The target was a Nudix hydrolase domain-containing protein from Hyphomicrobiales: MSTEDLTKEVKVERTEESNDPAAQPLRPKDASTLLILDRKPDGSLHLLMGKRHMAHKFMPGKFVFPGGRVDSDDSRAKYVRDYHPDVLTKLNYDKKQIKTESRLRALAVAAIRETYEEAGIFIGCKADENTGPIGPGFEAFDELGIQLDLEPMRYVARAITPPGRTRRFDARFFAVWADQIAHKLETGVGPTDELEELQWLPIEQCKELDLPRITLAVLTDLEHRLANDPDLSPDGPVPYYYWKNDSFAREEI

The starting minibinder had this sequence: FSEKVMKSFEAALADYKEKGESIEDFEIETLDILLDKMDSDEVDKFTDEEFTEMARELIAEYL

Co-folded model of the target and the binder:
């Protein structure tokens, strides 16, 4: 998906719905999405996706990646290892606004929390040390002795929802390998009952799903990165999509 | 402010006092709390400058 194609889609929407009469543009909310990767013995790449309930009000029966809004409480979560330094440096890329050190860590913490809430998947490690409670939303981790570990998290994309949408996000896309799954709930889905099932899908099949166009761009970029960087090294390029001067811009962080 | 806002703010205030972070960082964290915990339709009524002042006033009340 080219930036020209993304721009064209947004301009069609704005022409048809260009009457936001008096309100200032909505402020994007920080959000995080987690791509859990599994490379099969034959070398094929699979991603974990969840299927929304058919009775769900929004996007019923659609496949989604786990994710959601960052919460300020995520900034106080405890973790046993920090990001790899190259990942942290790329997350701290902001030409206009500097985030606190704790808020930068909240980005990955939110991805892990939302993955548990929606998918019932515990990304973390069982450690011998007792570091005390992780924080709000992680009570099940505490019960199982699972600690957060940010070092395996890889930063794979950033995308800001263009203006004129009813909801806007500044989304960070993280990736992690499936060997970082410490536990799965017996129910096979998360406690929030948002998803009816989980499926591991080949990346080629994921790209054929009816996904948001920006998500397709992220998957295409990830596939290209993995072709030359099969271990997803922490210093790999991070595509960044945002709206500027009536078009989508793409930078590489 | 709502119970959700105040619960998160009180936790952040306790951390600020314990850790000795800069007041500037604490102002940013307080702003994040307001943006995250207030109702979306309330958040969208205010400018960035108004939110910054709200965060400063809240800090001044309890610090």
């Amino acid at each position: 998906m080219s930036t020209e194609d993304l721009t064209k889609e947004v301009k069609v929407e704005r022409t048809e719905e260009s009457n936001d009469p008096a309100a200032q543009p909505l402020r994007p909310k920080d959000a995080s999405t987690l791509l859990i990767l599994d490379r099969k013995p034959d070398g094929s790449l699979h991603l974990l996706m969840g299927k929304r309930h058919m009775a769900h009000k929004f996007m019923p029966g659609k496949f989604v990646f786990p994710g959601g809004r960052v919460d300020s409480d995520d900034s106080r979560a405890k973790y046993v290892r920090d990001y790899h330094p190259d990942v942290l440096t790329k997350l701290n890329y902001d030409k206009k606004q500097i985030k606190t050190e704790s808020r930068l860590r909240a980005l990955a913490v939110a991805a892990i929390r939302e993955t548990y809430e929606e998918a019932g998947i515990f990304i973390g490690c069982k450690a011998d040390e007792n570091t005390g409670p992780i924080g709000p939303g992680f009570e099940a981790f505490d019960e199982l002795g699972i600690q957060l570990d940010l070092e395996p998290m890889r930063y794979v994309a950033r995308a800001i929802t263009p203006p004129g949408r009813t909801r806007r996000f500044d989304a960070r896309f993280f990736a992690v390998w499936a060997d970082q799954i410490a536990h799965k709930l017996e129910t096979g889905v998360g406690p929030t009952d948002e998803l009816e099932e989980l499926q591991w899908l080949p990346i080629e099949q994921c790209k054929e799903l009816d996904l948001p166009r920006i998500t397709l761009a992220v998957l295409t970029d990830l596939e290209h990165r993995l072709a030359n960087d099969p271990d997803l090294s922490p210093d790999g390029p991070v595509p960044y999509y945002y709206w500027k001067n009536d078009s989508f811009a793409r930078e590489e962080i | 402010f709502s119970e959700k806002v105040m619960k998160s703010f009180e936790a952040a205030l306790a951390d600020y006092k314990e850790k000795g972070e800069s007041i500037e960082d604490f102002e940013i964290e307080t702003l994040d709390i307001l943006l995250d915990k207030m109702d979306s339709d309330e958040v969208d009524k205010f400018t960035d400058e108004e939110f910054t002042e709200m965060a400063r006033e809240l800090i001044a009340e309890y610090l």

All structures and binding outcomes here were predicted by computation, and none was measured in an experiment.

The first design made the mutation F46K, in a binder loop where the phenylalanine just grazed the target's R27. Predicted affinity was lower than for the starting sequence, and the variant could not be placed on the target with confidence. A positive lysine may have been unwelcome so near an arginine.

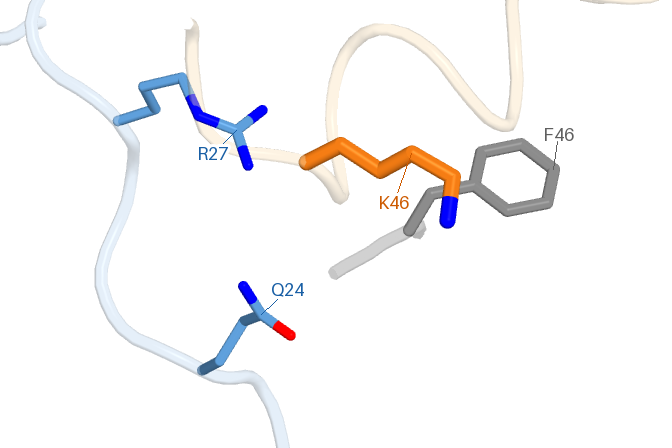
F46K is laid onto the earlier pose, with the old side chain in gray, the new one in orange, and target residues Q24 and R27 in blue. Only one of the repeated predictions is pictured each time, with dashes for its possible hydrogen bonds; only those that persist from model to model count as bonds in the text.

Again from the starting sequence came D36L/S40A/F46V. The binder's D36 had a hydrogen bond to the backbone of target S72 and a salt bridge to target R103, while S40 and F46 brushed the target's R69 and R27, respectively. The modelled interaction got weaker, with no reliable binding pose. Leucine can make neither of the aspartate's polar bonds, a plausible cost, although the other two mutations may have shared the blame.

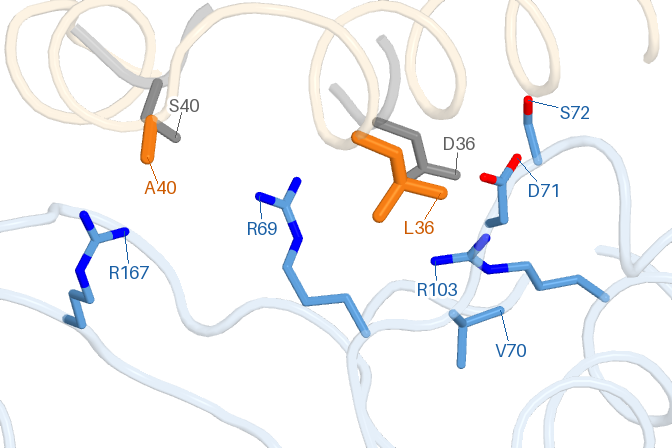
D36L and S40A are shown with target residues including R69, S72 and R103.

D48Q changed an aspartate in the binder's fourth helix that formed a salt bridge with target R27. This mutation was expected to reduce affinity. No dependable complex emerged, but since glutamine stays polar while giving up the charge, the attraction to the arginine probably mattered in this sequence.

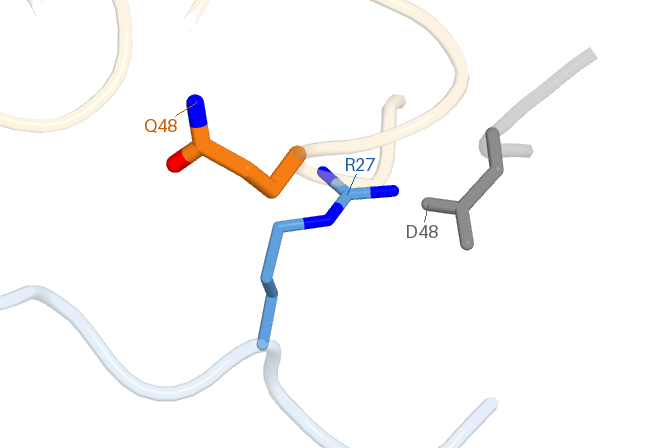
D48Q is overlaid on the earlier pose beside target R27.

D15N/D25L/D44Y replaced one aspartate in each of the first three helices, where they rested against the target's R76, T100 and L26, respectively. Predicted affinity fell, and the binder's position became uncertain. Removing three negative charges may have suited this arginine-rich surface poorly, though the individual effects could not be separated.

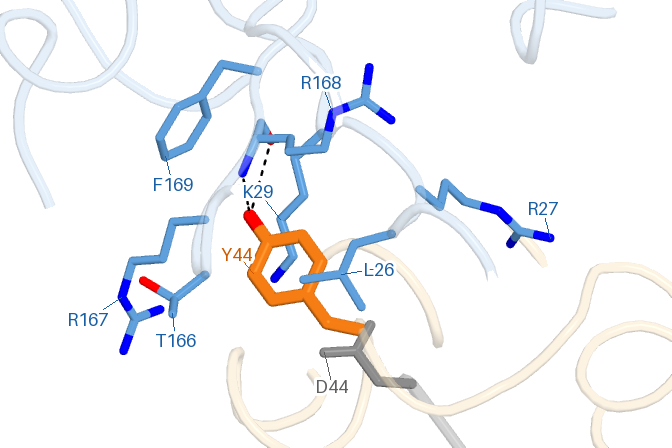
D44Y appears among target residues including L26, R27, K29 and R167.

Next was L35Q/F51L. In the second helix L35 lay against target R27, and in the fourth F51 made glancing contact with the same arginine. The modelled interaction was weaker, so the starting sequence remained the best design so far. Less nonpolar surface around that arginine was one possible reason, but there was no trustworthy pose to show which mutation mattered.

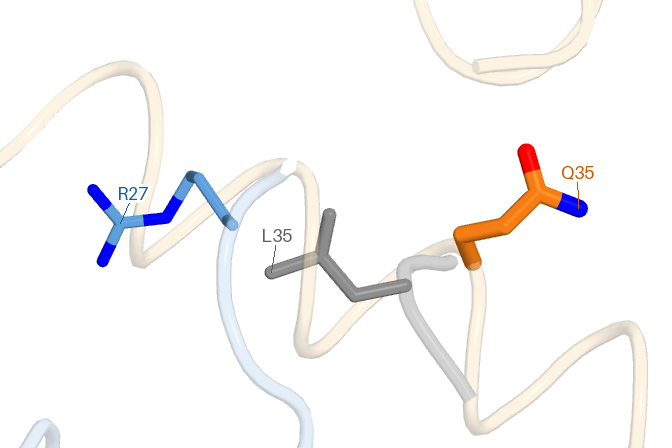
L35Q is shown next to target R27.

In D32F/L35K/V43S, the outgoing D32 leaned on target R103 and formed a salt bridge with it, L35 lay against target R27, and V43 skimmed the target's R27 and K29. Together these mutations were expected to reduce affinity, and the model settled on no clear arrangement. Taking an acid away from one arginine and putting a lysine beside another likely worsened the charge match.

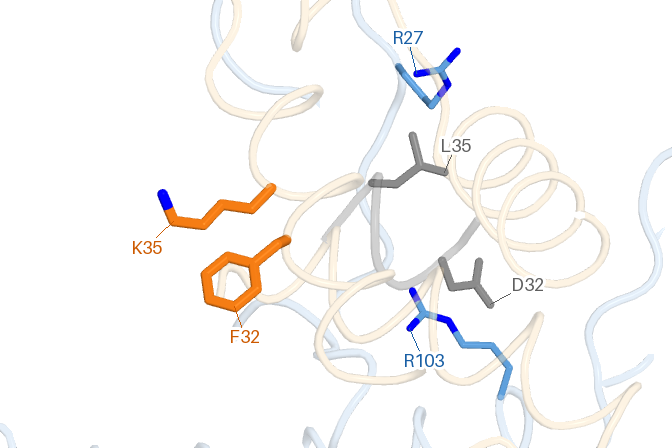
D32F and L35K are laid onto the earlier pose with target R27 and R103.

L35Q/S40D revisited the leucine beside target R27, this time along with the third-helix serine that only just reached target R69. Predicted affinity was higher, and this became the best design so far. The binder's Q35 made a hydrogen bond to the backbone of target P28 and rested against target K29, while D40 formed salt bridges with the target's K29 and R69. An acid between two basic side chains was an appealing explanation. Since L35Q had also appeared in a losing pair, the company it kept evidently mattered, but neither mutation was tested alone. Both were carried forward.

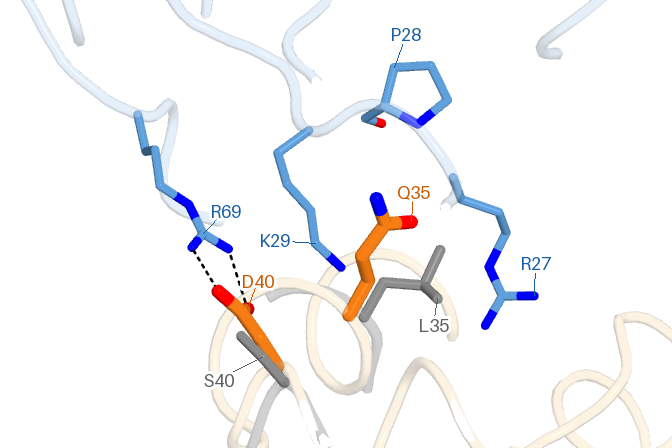
L35Q and S40D are shown with target R27, P28, K29 and R69.

On that background, D32Y/Q35N/D36N altered one face of the second helix. Both aspartates had salt bridges to target R103, and D36 also touched the target's D71 and S72, with a hydrogen bond to the S72 backbone. The binder's Q35 held its contacts with target P28 and K29. The modelled interaction got far weaker, and no convincing pose remained. Losing both acids at that arginine was a likely cause, and the shorter asparagine at position 35 may also have fallen short of the target backbone.

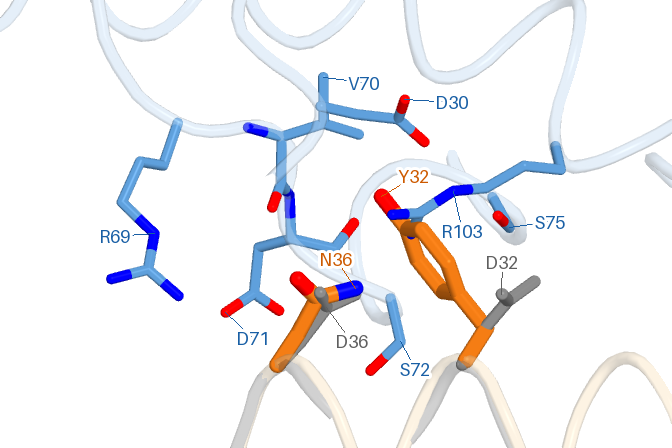
D36N and D32Y are overlaid on the earlier pose near target residues including D71, S72 and R103.

T52R changed a threonine in the fourth helix that had no consistent contact with the target. It was expected to enhance affinity, and it was kept. The arginine found no lasting partner either. Elsewhere, the binder's D40 lost its salt bridge to target K29, and V43 lost a backbone hydrogen bond to target R27, so the contacts did not explain the gain.

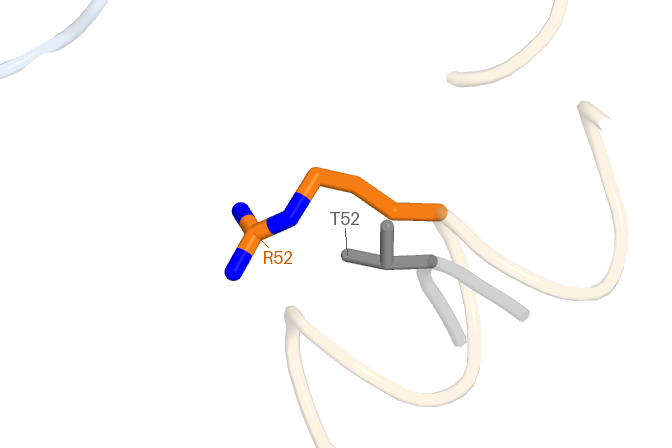
T52R is shown with no target residue near enough to draw.

Then came S8Q/D41I/T47D. In the first helix S8 made a hydrogen bond to target D73, in the third D41 had no regular partner, and the loop residue T47 lightly touched target R27. Predicted affinity dropped sharply, and the binder could not be docked reliably. Glutamine may have been too long for the serine's hydrogen bond, but either of the other mutations could have contributed.

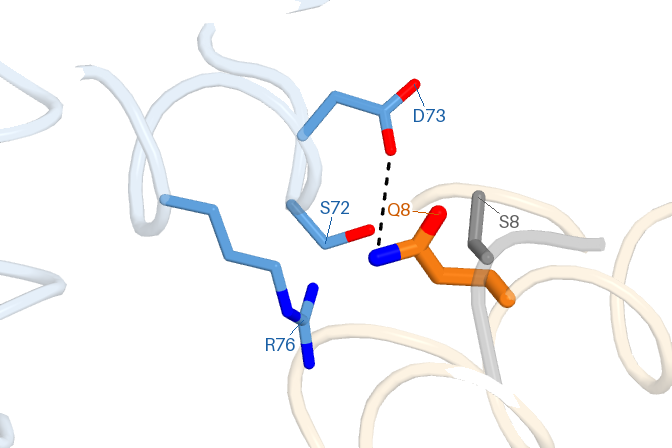
S8Q appears with target S72, D73 and R76.

T47N/F51D changed two binder residues around target R27, which the threonine grazed and the phenylalanine pressed against. The modelled interaction weakened. N47 remained marginal, while D51 formed a salt bridge with that arginine. Other contacts shifted as well: the binder's D40 switched from target R69 to K29, and F46 lost its backbone hydrogen bond to target R27. The new charge pair apparently did not make up for the rearrangement.

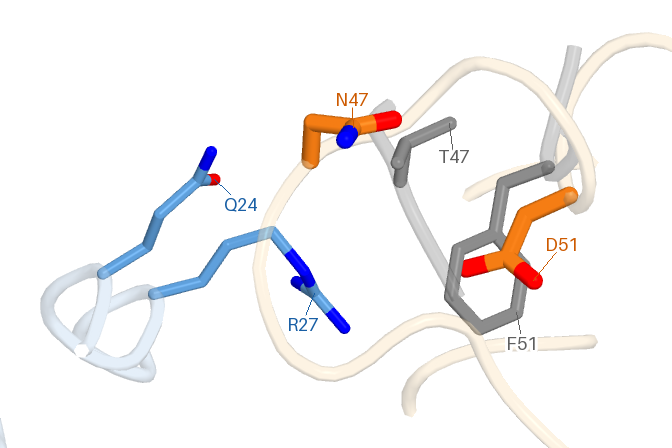
F51D and T47N are shown with target Q24 and R27.

A12P/D32Y/D40A replaced an alanine at the edge of target R76, an aspartate lying against target R103, and the aspartate that formed a salt bridge with target R69. This combination was expected to reduce affinity greatly, and it gave no credible pose. Each mutation was suspect, since proline tends to break a helix and the other two removed acids that faced arginines.

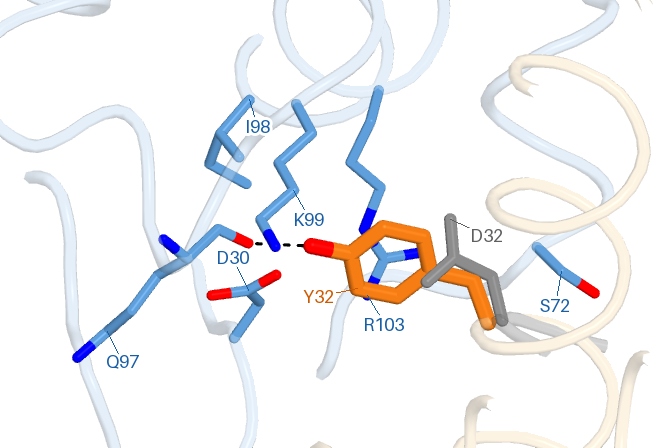
D32Y is shown among target residues including S72, I98 and R103.

I28Q exchanged a second-helix isoleucine that sat against the target's I98 and T100. The modelled interaction got stronger, making this the best design so far. The glutamine lay against target K99 and T100 instead. A polar side chain may have suited those neighbors better, although no new hydrogen bond appeared.

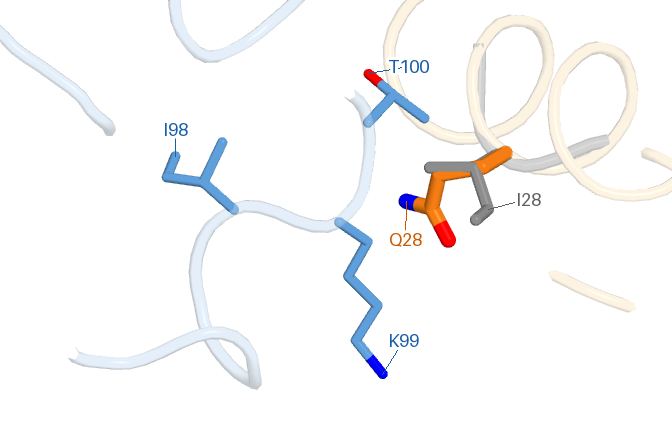
I28Q appears beside target I98, K99 and T100.

With that glutamine in place, D32S shortened the side chain that rested on target R103. Predicted affinity was much lower. The serine scarcely reached the target's S72 and R103, and the binder's D15 lost a salt bridge to target R76. This single mutation isolated position 32, suggesting that the aspartate's reach, its charge, or both were important.

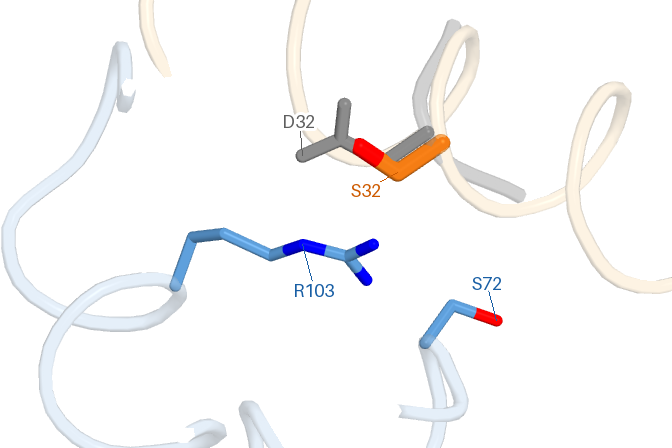
D32S is shown with target S72 and R103.

L31Y/I33V/F51L changed three nonpolar binder residues. L31 had no persistent target contact, I33 sat against target S72, and F51 brushed target R27. Predicted affinity rose, and all three mutations were carried forward. V33 kept the contact with target S72, while Y31 and L51 only skimmed target R27. The clearer changes lay elsewhere: the binder's S8 and E29 gained hydrogen bonds to target S72 and S102, respectively, and Q35 settled against target K29, although D15 and D48 lost their salt bridges. The binder may have seated itself a little differently, with no one mutation earning the credit.

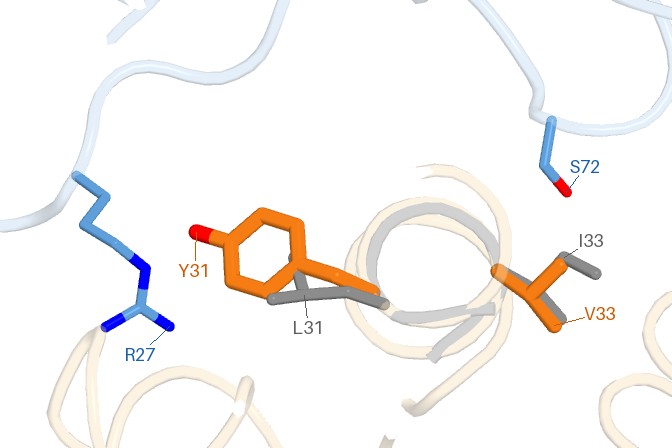
I33V and L31Y are shown with target R27 and S72.

In Q28E/Y31F/K37N, the outgoing Q28 touched target T100, Y31 grazed target R27, and K37 formed salt bridges with the target's D71 and D73. The modelled interaction came out weaker. E28 lay against target K99 and T100, F31 stayed peripheral, and N37 made a hydrogen bond to target S72 in place of the salt bridges. The binder's D48 regained its bridge to target R27, but V33, Q35 and V43 lost contacts. Removing the lysine from an acidic patch seemed the likeliest cost, though it was not tested alone.

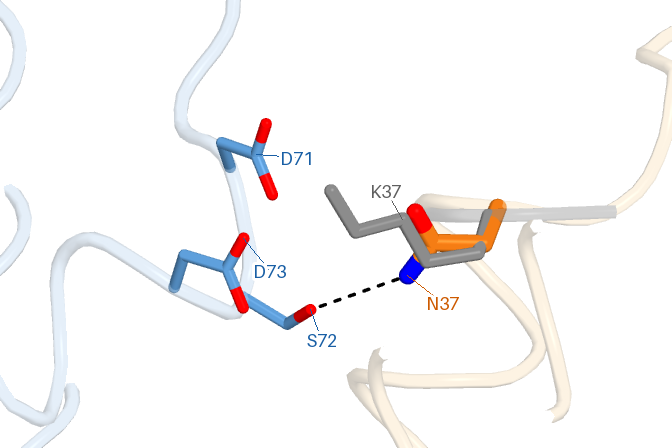
K37N appears with target D71, S72 and D73.

D32Q put a longer, neutral side chain where the aspartate met target R103. The mutation was expected to reduce affinity and was not kept. The glutamine still lay against that arginine and even made a hydrogen bond to it. The binder's Q28 and E29 gained contacts, while Q35 lost its contact with target K29. As with serine, the missing negative charge offered a plausible explanation.

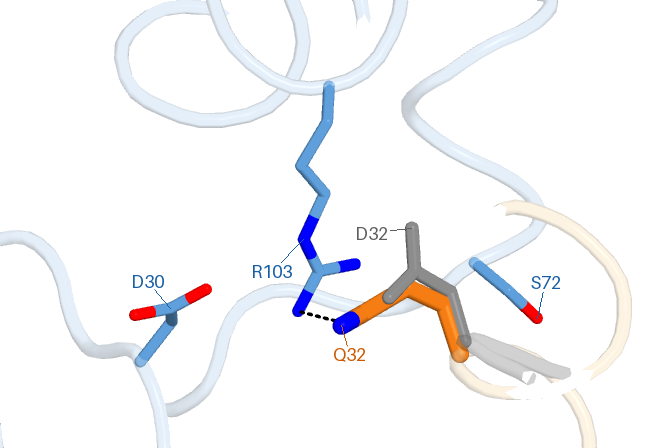
D32Q is shown with target D30, S72 and R103.

The best design overall therefore carried I28Q/L31Y/I33V/L35Q/S40D/F51L/T52R. Its interface was modelled with confidence, and its predicted affinity was far higher than at the start.

Its sequence was: FSEKVMKSFEAALADYKEKGESIEDFEQETYDVLQDKMDDDEVDKFTDEELREMARELIAEYL

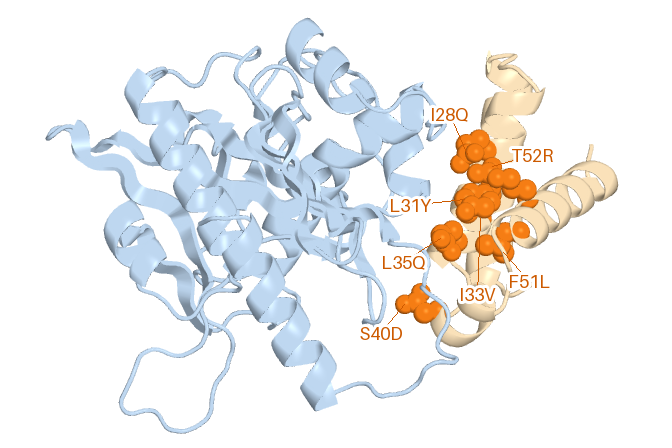
The final complex shows the target in pale blue and the binder in pale orange, with orange spheres marking side chains that differ from the start.

So what did this target want from a binder? The predictions favored matched charges, centered on the second helix and the start of the third: aspartates at binder positions 32 and 36 facing target R103, an aspartate at 40 facing target R69, and a lysine at 37 facing target D71 and D73. The evidence was cleanest at position 32, since the others were changed only in combinations. Around that core, they favored glutamine at 28 beside target T100 and, less certainly, glutamine at 35 beside target R27 and K29, a small hydrogen-bonding serine at 8, and a compact nonpolar residue at 33 against target S72. Phenylalanine at 46 was worth keeping, and arginine at 52 was favored for no visible reason. The predictions argued against stripping acids from positions facing the target's arginines, placing lysine near target R27, and counting on a neutral hydrogen bond to replace a well-placed charge.